Target, a YdeI/OmpD-associated family protein from Bacteroidota: MATTVSQKLKVKEGYTLLTINAPKDFAADLAAPDGVKISDKTKDYTQVHWFVKDKAQMEEEVSKVVGLLKDDVVCWIYYPKGTSKIQTDLTRDKGWDALLKHDSLQWISLIAFNGTWSAFGMRLKTDADKKKEAKPKERPIFNYIDAKAKTIQLPEDFSSLLEKNKKEKAFFNTLSFTNKKEYVEWILTAKREETRNTRVKESVERLGKGWKNPANR

Starting design, a 68-residue helical minibinder: GEAEEMEKSMRKLLEELAKRNPEMAKYYMEQLEEAEKMDPEEFARNLPQLYMDFLKEYREFLEAEAQQ

A model of the two together, with the target as the first chain:
């Protein structure tokens, strides 16, 4: 038998669903198990079901809805499907800016609710989610280097040491984009803090020797 | 399904991004390709967070570029 939409939304017997802007036919379309309560004004809820039709409504309501998230409560955000007849500036890939500014959110699922609405699931990040984000990974080079614009932002530890070493800073500033990139990449690819600290110090020392890149090539 | 449509959206945006910021496009394409090695249920579970991380970075990049 096919999985129902209420099963995809993880709605279970005994749940209380807080709704925000829900259409009249929400309960019928959900077809939840017996013992599920649906209310637009409860303070005791196991899930939030938030209908938002456009960017303006998202911007107006996001702070309130994020404030409703507690413990492991999942919020299902319903937005108009691209195949619906609703004209809107809130789509799968546009209109989410106000919500994306909240770093506290974990995104978990996208499902089709009916012919009009898709539902995007979110909850607060757990300590486990935060630990995954804090695990050592190569910081993405694109946070520092834009090859098309030929711009480089220095990591703070390198820029701080260069500031204390004016001759080396001046020489670094004369280097090509490629040579600056080579120094910054060398620092950023260090996997251990000790190695990174050494590479920052060595970069300044090698610049003092007139080396255009860390290998003097 | 919805995961397939999200993946199509992401690939389309990555193709456009590659013309403007090839390093960001390469990074997220590699993340997507790694996620695609997962079985379908695990992929569907992991794609939403990847997509929203990408969308945030992409929108911030476009805003910064427009101000130059």
């Amino acid at each position: 038998m096919a999985t129902t939409v209420s099963q995809k939304l993880k709605v279970k017997e005994g749940y209380t669903l807080l709704t925000i802007n829900a259409p009249k036919d929400f309960a019928a379309d959900l077809a939840a198990p017996d013992g599920v309560k649906i209310s637009d004004k409860t303070k005791d809820y196991t899930q939030v079901h938030w209908f938002v039709k456009d960017k303006a409504q998202m911007e107006e309501e996001v702070s309130k809805v994020v404030g409703l998230l507690k413990d492991d409560v999942v919020c299902w955000i319903y937005y108009p499907k691209g195949t619906s007849k609703i004209q809107t500036d809130l789509t799968r890939d546009k209109g989410w800016d106000a919500l994306l500014k909240h770093d506290s959110l974990q995104w978990i699922s996208l499902i089709a609710f009916n012919g009009t609405w898709s539902a995007f699931g979110m909850r607060l990040k757990t300590d486990a989610d935060k630990k995954k984000e804090a695990k050592p990974k190569e910081r993405p080079i694109f946070n520092y280097i834009d090859a098309k614009a030929k711009t480089i932002q220095l990591p703070e530890d390198f820029s701080s040491l260069l500031e204390k070493n004016k001759k080396e800073k001046a020489f670094f500033n004369t280097l090509s984009f490629t040579n600056k990139k080579e120094y910054v990449e060398w620092i950023l690819t260090a996997k251990r803090e000790e190695t990174r600290n050494t590479r920052v110090k060595e970069s300044v020392e090698r610049l003092g020797k007139g080396w255009k890149n860390p290998a003097n090539r | 399904g919805e995961a397939e449509e999200m993946e199509k959206s992401m690939r389309k945006l990555l193709e456009e991004l590659a013309k403007r910021n090839p390093e960001m496009a390469k990074y997220y394409m590699e993340q997507l390709e790694e996620a695609e090695k997962m079985d379908p249920e695990e992929f569907a579970r992991n794609l939403p967070q990847l997509y929203m991380d990408f969308l945030k970075e992409y929108r911030e990049f476009l805003e910064a570029e427009a101000q130059q």

The site centres on a hydrophobic surface where the target's strand residues Trp107, Leu110 and Phe120 meet a helix bearing Trp96 and Leu100. The target's Arg92, Asp93, Asp97 and Asp103 form a charged rim. Binder helices 1 and 3 cover this region, while helix 2 gathers around the target's Phe142. All structures and outcomes here are predictions, and none has been checked by experiment. Each trial mutates the binder, starting from the best design so far, called the parent.

In trial 1, Met52→Phe is predicted to destabilize the complex. Met52, on helix 3, sits among the target's Trp96, Leu100, Trp107 and Phe120. Phenylalanine reaches the same residues, but the binder's Leu55 and Lys56 lose their packing against target Leu100. The rigid ring may fit at its neighbours' expense in this setting.

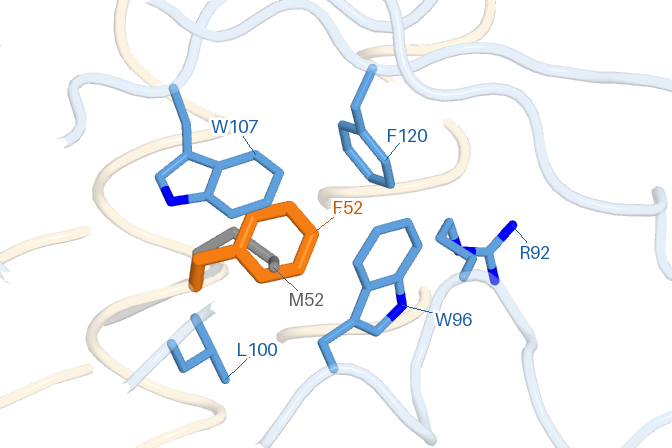
Met52→Phe, with the old side chain in gray, the new one in orange, and target Arg92, Trp96, Leu100, Trp107 and Phe120 in blue. Only one of the repeated predictions is pictured each time, with dashes for its possible hydrogen bonds; the text follows the consensus of the predictions, so the two can differ.

Trial 2, Arg20→Glu, leaves predicted affinity about level. The arginine on helix 1 only grazes the target's Lys148, whereas glutamate forms a salt bridge with it. Meanwhile, binder Pro48 loses contact with target Phe120. Exposed salt bridges often add little because water already satisfies both charges, which may apply here. The parent stays.

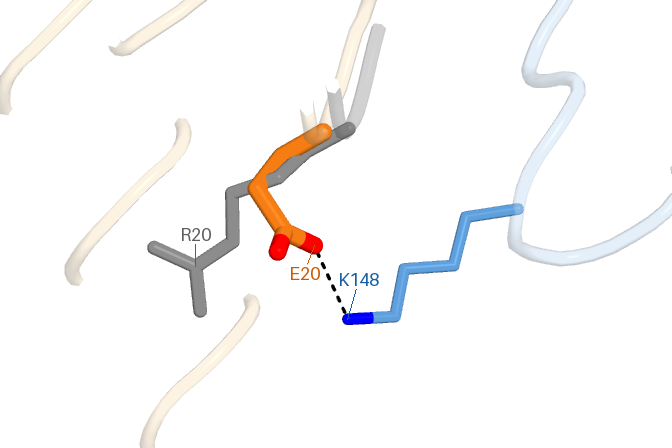
Arg20→Glu beside the target's Lys148.

With Glu23→Leu in trial 3, predicted affinity falls. Glu23, on helix 2, rests against the target's Phe142. Leucine might seem a natural partner for that ring, but the variant cannot be placed reliably on the target, so there are no new contacts to explain the result.

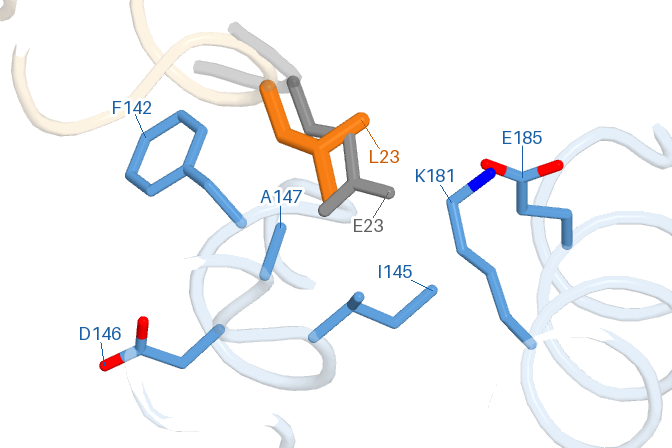
Glu23→Leu near target Phe142, Ile145, Lys181 and Glu185.

Trial 4 combines Glu5→Arg, Glu23→Ile and Met52→Trp, and is expected to give a much weaker binder. No dependable binding mode emerges. Arginine on helix 1 could repel the target's Arg92, which Glu5 brushes, and tryptophan could crowd the central pocket, but the effects cannot be separated.

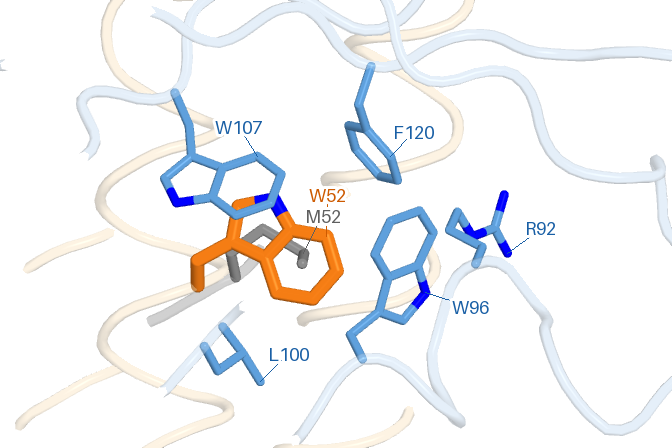
Met52→Trp among target Arg92, Trp96, Leu100, Trp107 and Phe120.

In trial 5, Ala3→Ile is superior by the score. Alanine, near the start of helix 1, has no consistent target contact, while isoleucine just reaches the target's Leu110. Binder Pro48 comes away from target Phe120. Extra hydrophobic cover may help, though so light a touch hardly explains the gain. This variant becomes the parent.

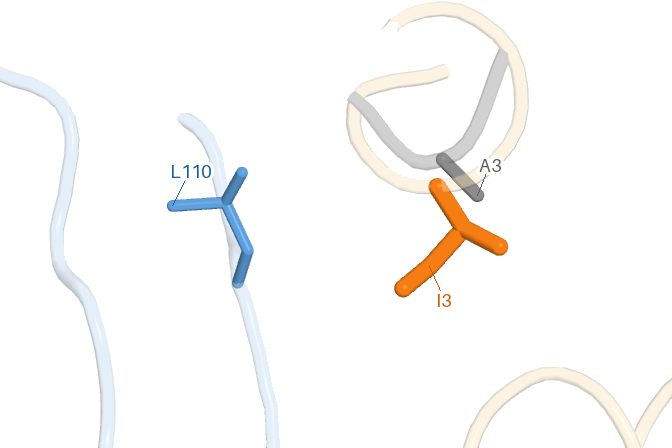
Ala3→Ile beside the target's Leu110.

Trial 6, Met6→Leu, is predicted to stabilize the complex. Methionine on helix 1 lies against the target's Leu110 and Phe120, and leucine keeps both while adding packing with target Arg92. Being less flexible, leucine may also give up less freedom on binding. It is carried forward with Ile3.

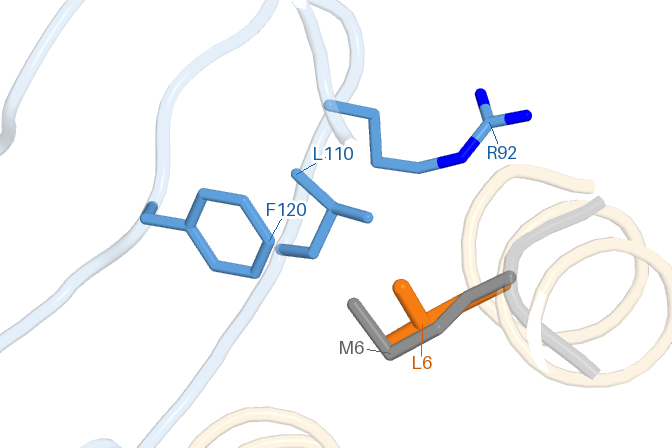
Met6→Leu with target Arg92, Leu110 and Phe120.

Trial 7 makes Arg59→Lys, and predicted affinity falls. Arg59, on helix 3, forms a salt bridge with the target's Asp97, which lysine scarcely reaches. The backbone-to-backbone hydrogen bond between binder Gln49 and target Trp107 also goes. Since the charge is unchanged, arginine's length and broad guanidinium group are probably what matter.

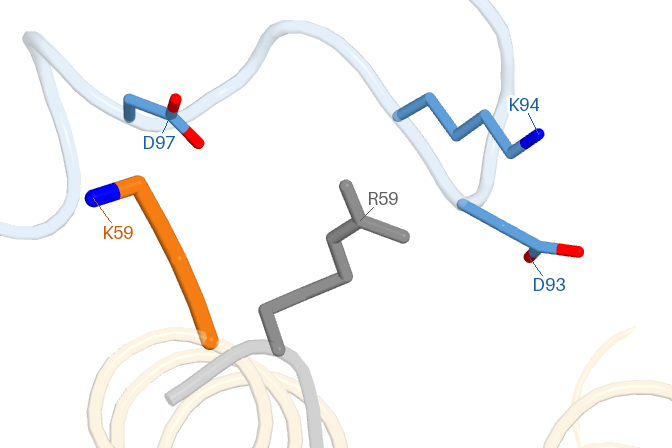
Arg59→Lys near target Asp93, Lys94 and Asp97.

Pro48→Ser, in trial 8, is inferior by the score. Either residue at this helix 3 position lies along the target's Trp107, Ile108 and Ser109, and serine adds a hydrogen bond to the Ser109 backbone. Other contacts appear too, including a salt bridge from binder Glu41 to target Lys10. However, binder Gln49 loses its packing with target Gln106 and its backbone-to-backbone bond with target Trp107. Proline's rigidity may be worth more than the added contacts.

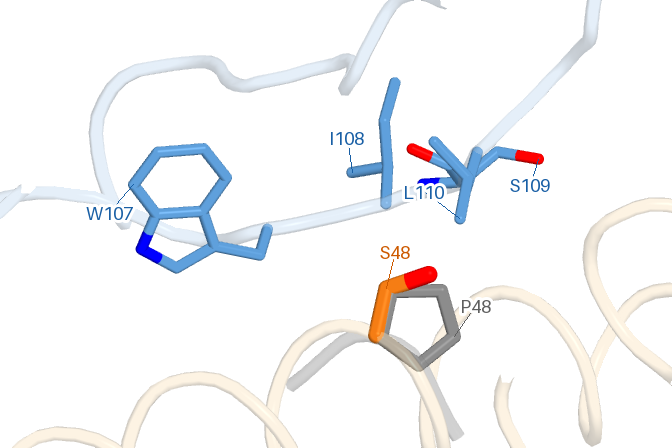
Pro48→Ser along target Trp107, Ile108, Ser109 and Leu110.

In trial 9, Leu6→Glu is predicted to destabilize the complex severely. Glutamate still meets the target's Arg92, Leu110 and Phe120, but forms no salt bridge with the arginine, and binder Gln49 again loses its backbone-to-backbone bond. The likely cost is stripping water from a charge to press it against a hydrophobic surface that accepts methionine and leucine.

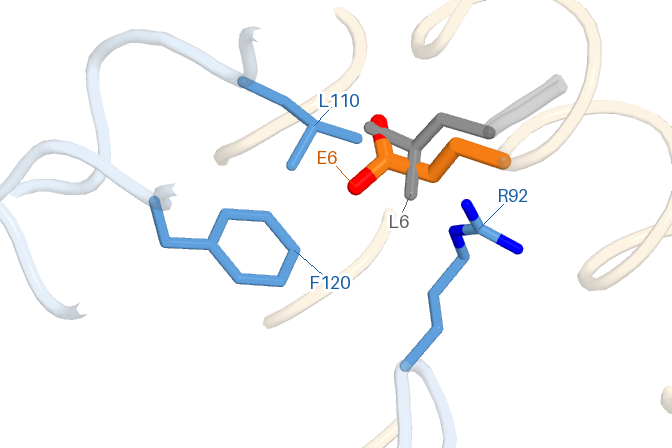
Leu6→Glu with target Arg92, Leu110 and Phe120.

Trial 10 brings together Met24→Ile, Gln49→Phe and Met52→Ser, and predicted affinity falls sharply. The variant's position on the target is uncertain. In the parent, Met24 touches target Phe142, Gln49 hydrogen-bonds to target Gln106 and Trp107, and Met52 fills the pocket. Phenylalanine lacks glutamine's amide and serine would leave a cavity, so several causes are plausible.

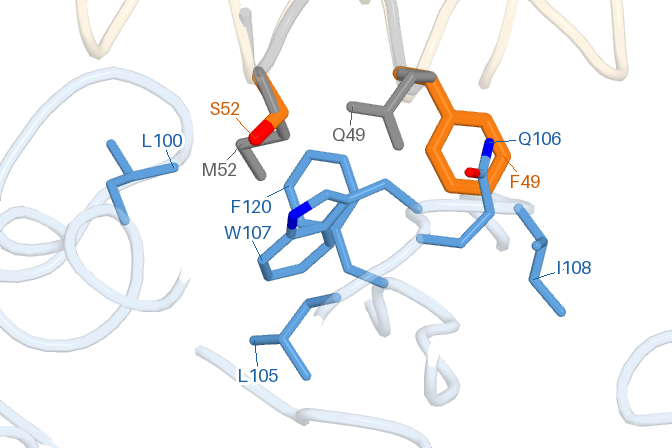
Gln49→Phe and Met52→Ser, overlaid on the parent's pose, with target Leu100, Gln106, Trp107 and Phe120.

Trial 11 repeats Met52→Phe, now alongside Ile3 and Leu6, and it ties with the parent by the score, give or take. Here methionine contacts the target's Leu100, Trp107 and Phe120, and the ring adds target Trp96. Binder Lys56 gains a hydrogen bond to the target's Leu100 backbone, binder Pro48 trades target Ile108 for Phe120, and binder Gln49 loses its backbone-to-backbone bond. These changes seem to cancel, and methionine stays. The contrast with trial 1 suggests that the surrounding sequence matters.

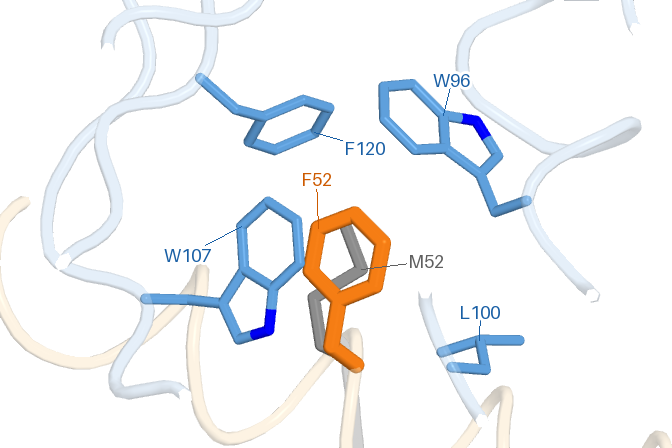
Met52→Phe among target Trp96, Leu100, Trp107 and Phe120.

With Met52→Trp alone, trial 13's counterpart aside,

Trial 12 introduces Glu2→His, Glu23→Asp and Pro48→Arg, and the variant is expected to be a far weaker binder. It has no trustworthy docked structure. The parent's Glu2 lies across the target's Leu110, Ile111 and Ala112 and hydrogen-bonds to target Ser118, while its compact Pro48 sits against the same strand. Disturbing either could be costly, but no single mutation can be blamed.

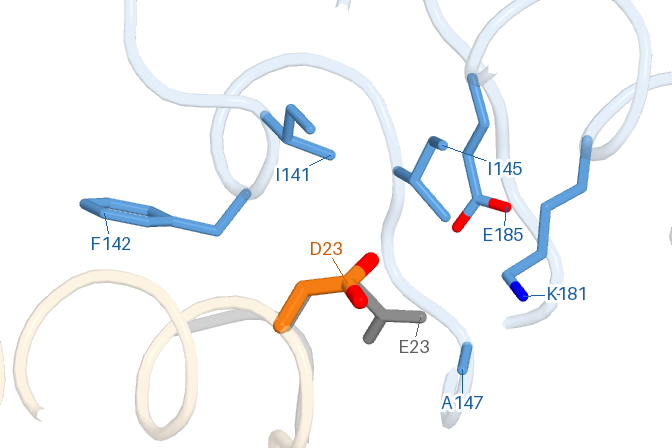
Glu23→Asp, overlaid on the parent's pose, near target Phe142, Ile145, Lys181 and Glu185.

Trial 13 tests Met52→Trp alone, and predicted affinity falls. Like phenylalanine, tryptophan adds the target's Trp96 to methionine's contacts. Binder Lys56 gains a hydrogen bond to the backbone of target Leu100 but stops packing against that residue. As phenylalanine is tolerated in this same parent, the larger indole probably exceeds what the pocket comfortably holds.

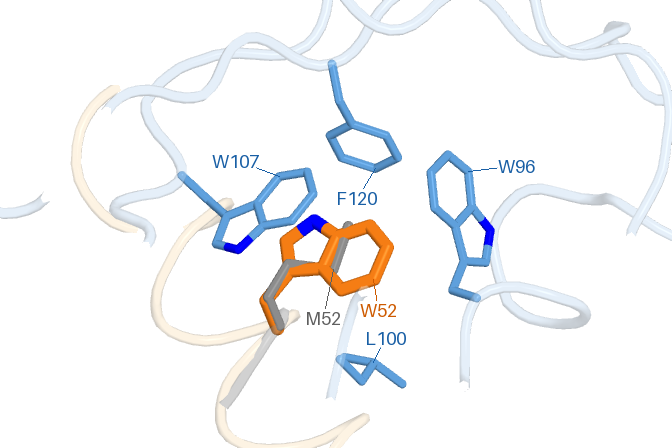
Met52→Trp among target Trp96, Leu100, Trp107 and Phe120.

In trial 14, Glu23→Asp, Tyr51→Phe and Met52→Phe arrive together, and predicted affinity rises. Asp23 gives up packing with the target's Phe142 and Ile145 for a salt bridge with its Lys181, though target Glu185 remains close. Phe51, lacking the hydroxyl that can bond to the target's Arg92 backbone, rests on target Asp93 instead. Phe52 adds target Trp96, and binder Ser9 now engages target Arg92 and Asp93. Phe52 alone is neutral in this parent, so the gain presumably needs at least one of its companions. All three are carried forward.

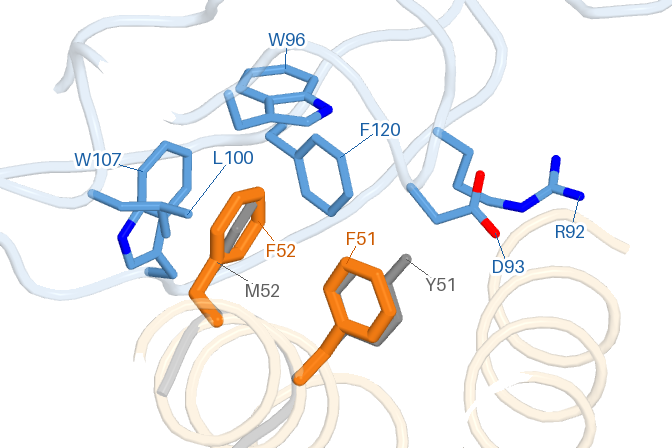
Met52→Phe and Tyr51→Phe with target Arg92, Asp93, Trp96, Leu100, Trp107 and Phe120.

Trial 15, with Glu2→His, Gln49→Asp and Glu57→Gly, is far inferior by the score. The binder finds no well-defined placement. The mutations threaten Glu2's bond to target Ser118, Gln49's bonds to target Gln106 and Trp107, and Glu57's packing against target Phe142. Glycine may also loosen helix 3, but each mutation's share is unknown.

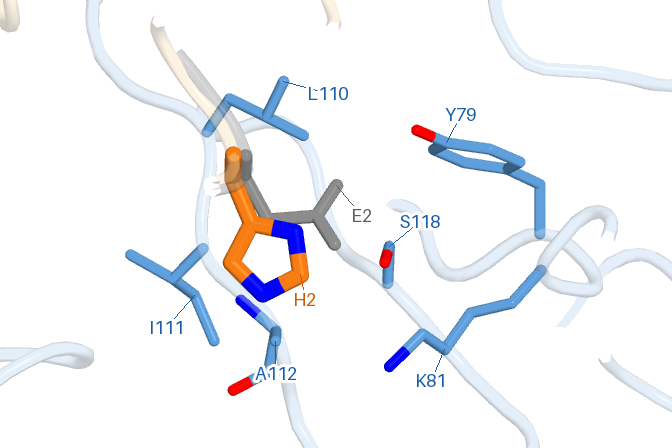
Glu2→His, overlaid on the parent's pose, near target Tyr79, Lys81, Leu110, Ala112 and Ser118.

In trial 16, Glu2→Tyr is predicted to destabilize the complex greatly. Tyrosine keeps contact with the target's Leu110 and Ala112 but loses its Ile111 and the hydrogen bond to its Ser118. Farther off, binder Leu55 parts from target Trp96, and binder Lys56 loses its bond to the target's Leu100 backbone. Glutamate appears to provide a polar anchor that a bulky ring cannot replace.

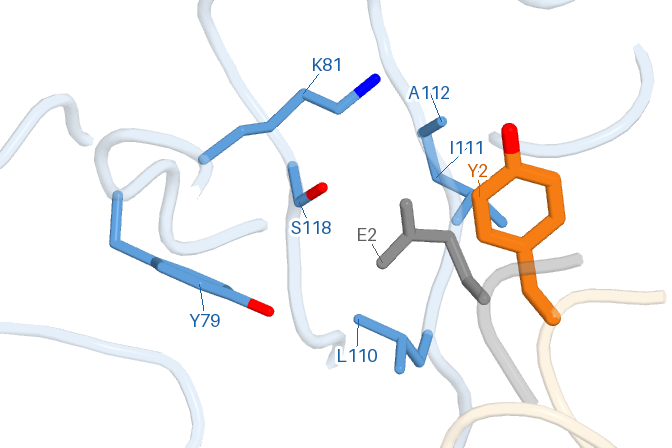
Glu2→Tyr near target Tyr79, Lys81, Leu110, Ile111, Ala112 and Ser118.

Leu17→Ile, in trial 17, makes no clear difference to predicted affinity. Neither side chain at this helix 1 position keeps a lasting contact with the target, which fits a neutral result for so conservative a swap. Leucine is retained.

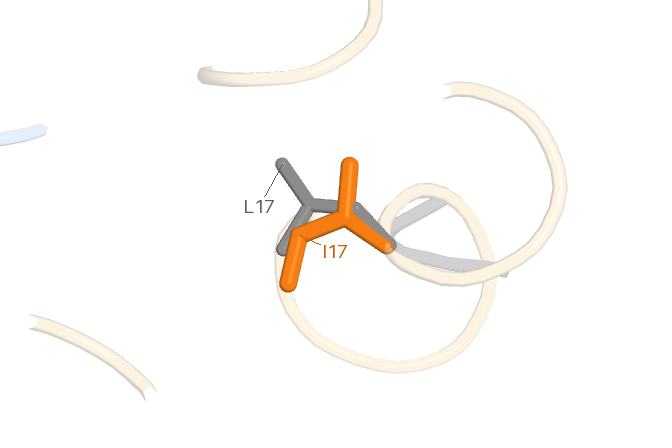
Leu17→Ile, with no target residue near enough to draw.

Trial 18 combines Glu5→Ile, Leu13→Gln and Phe52→Trp, and is expected to yield a much weaker binder. Position 5 still only skims the target's Arg92, and Gln13 makes lighter contact with target Asp93 than leucine does. Trp52 keeps the pocket contacts, but binder Pro48 loses target Phe120 and binder Leu55 loses target Trp96. Crowding by tryptophan would agree with trial 13, although the other mutations may contribute.

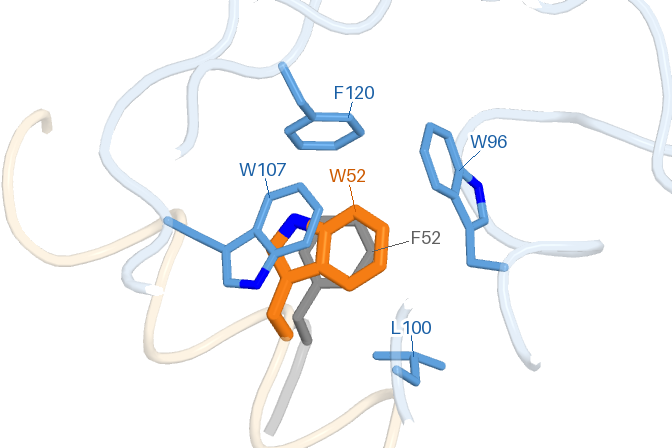
Phe52→Trp among target Trp96, Leu100, Trp107 and Phe120.

The best design is the one from trial 14, carrying Ala3→Ile, Met6→Leu, Glu23→Asp, Tyr51→Phe and Met52→Phe. It is far superior to the start by the score, and its interface is predicted with confidence.

Final sequence: GEIEELEKSMRKLLEELAKRNPDMAKYYMEQLEEAEKMDPEEFARNLPQLFFDFLKEYREFLEAEAQQ

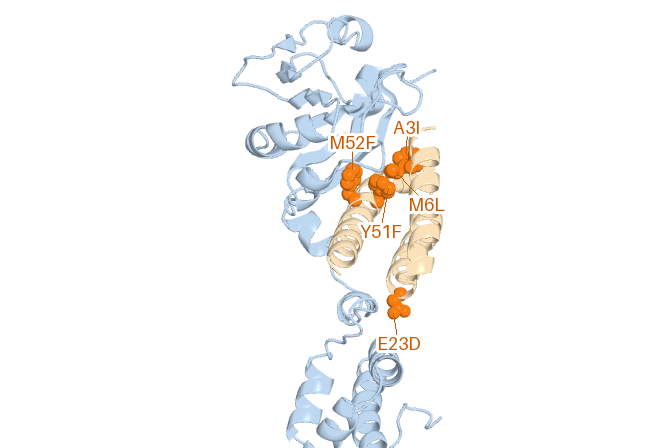
The whole final complex, with the target in pale blue, the binder in pale orange, and side chains that differ from the start as orange spheres.

For this target, the predictions favor well-fitted hydrophobic side chains at the centre: leucine at binder position 6 against target Leu110 and Phe120, isoleucine nearby at 3, and methionine or, depending on context, phenylalanine at 52. Asp23 and Phe51 on the binder are supported only as a set with Phe52.

Around that centre, they favor binder Glu2 bonding to target Ser118, binder Pro48 against the strand, and binder Arg59 reaching target Asp97. The best design also keeps Gln49 bonded to the target strand, and its Met24, Tyr27, Tyr28 and Glu57 around target Phe142, though none of these is tested alone. The predictions disfavor glutamate at binder position 6, tyrosine at 2, leucine at 23, serine at 48, tryptophan at 52 and lysine at 59. An extra salt bridge or hydrogen bond does not by itself raise predicted affinity, so check what the neighbouring residues give up in exchange.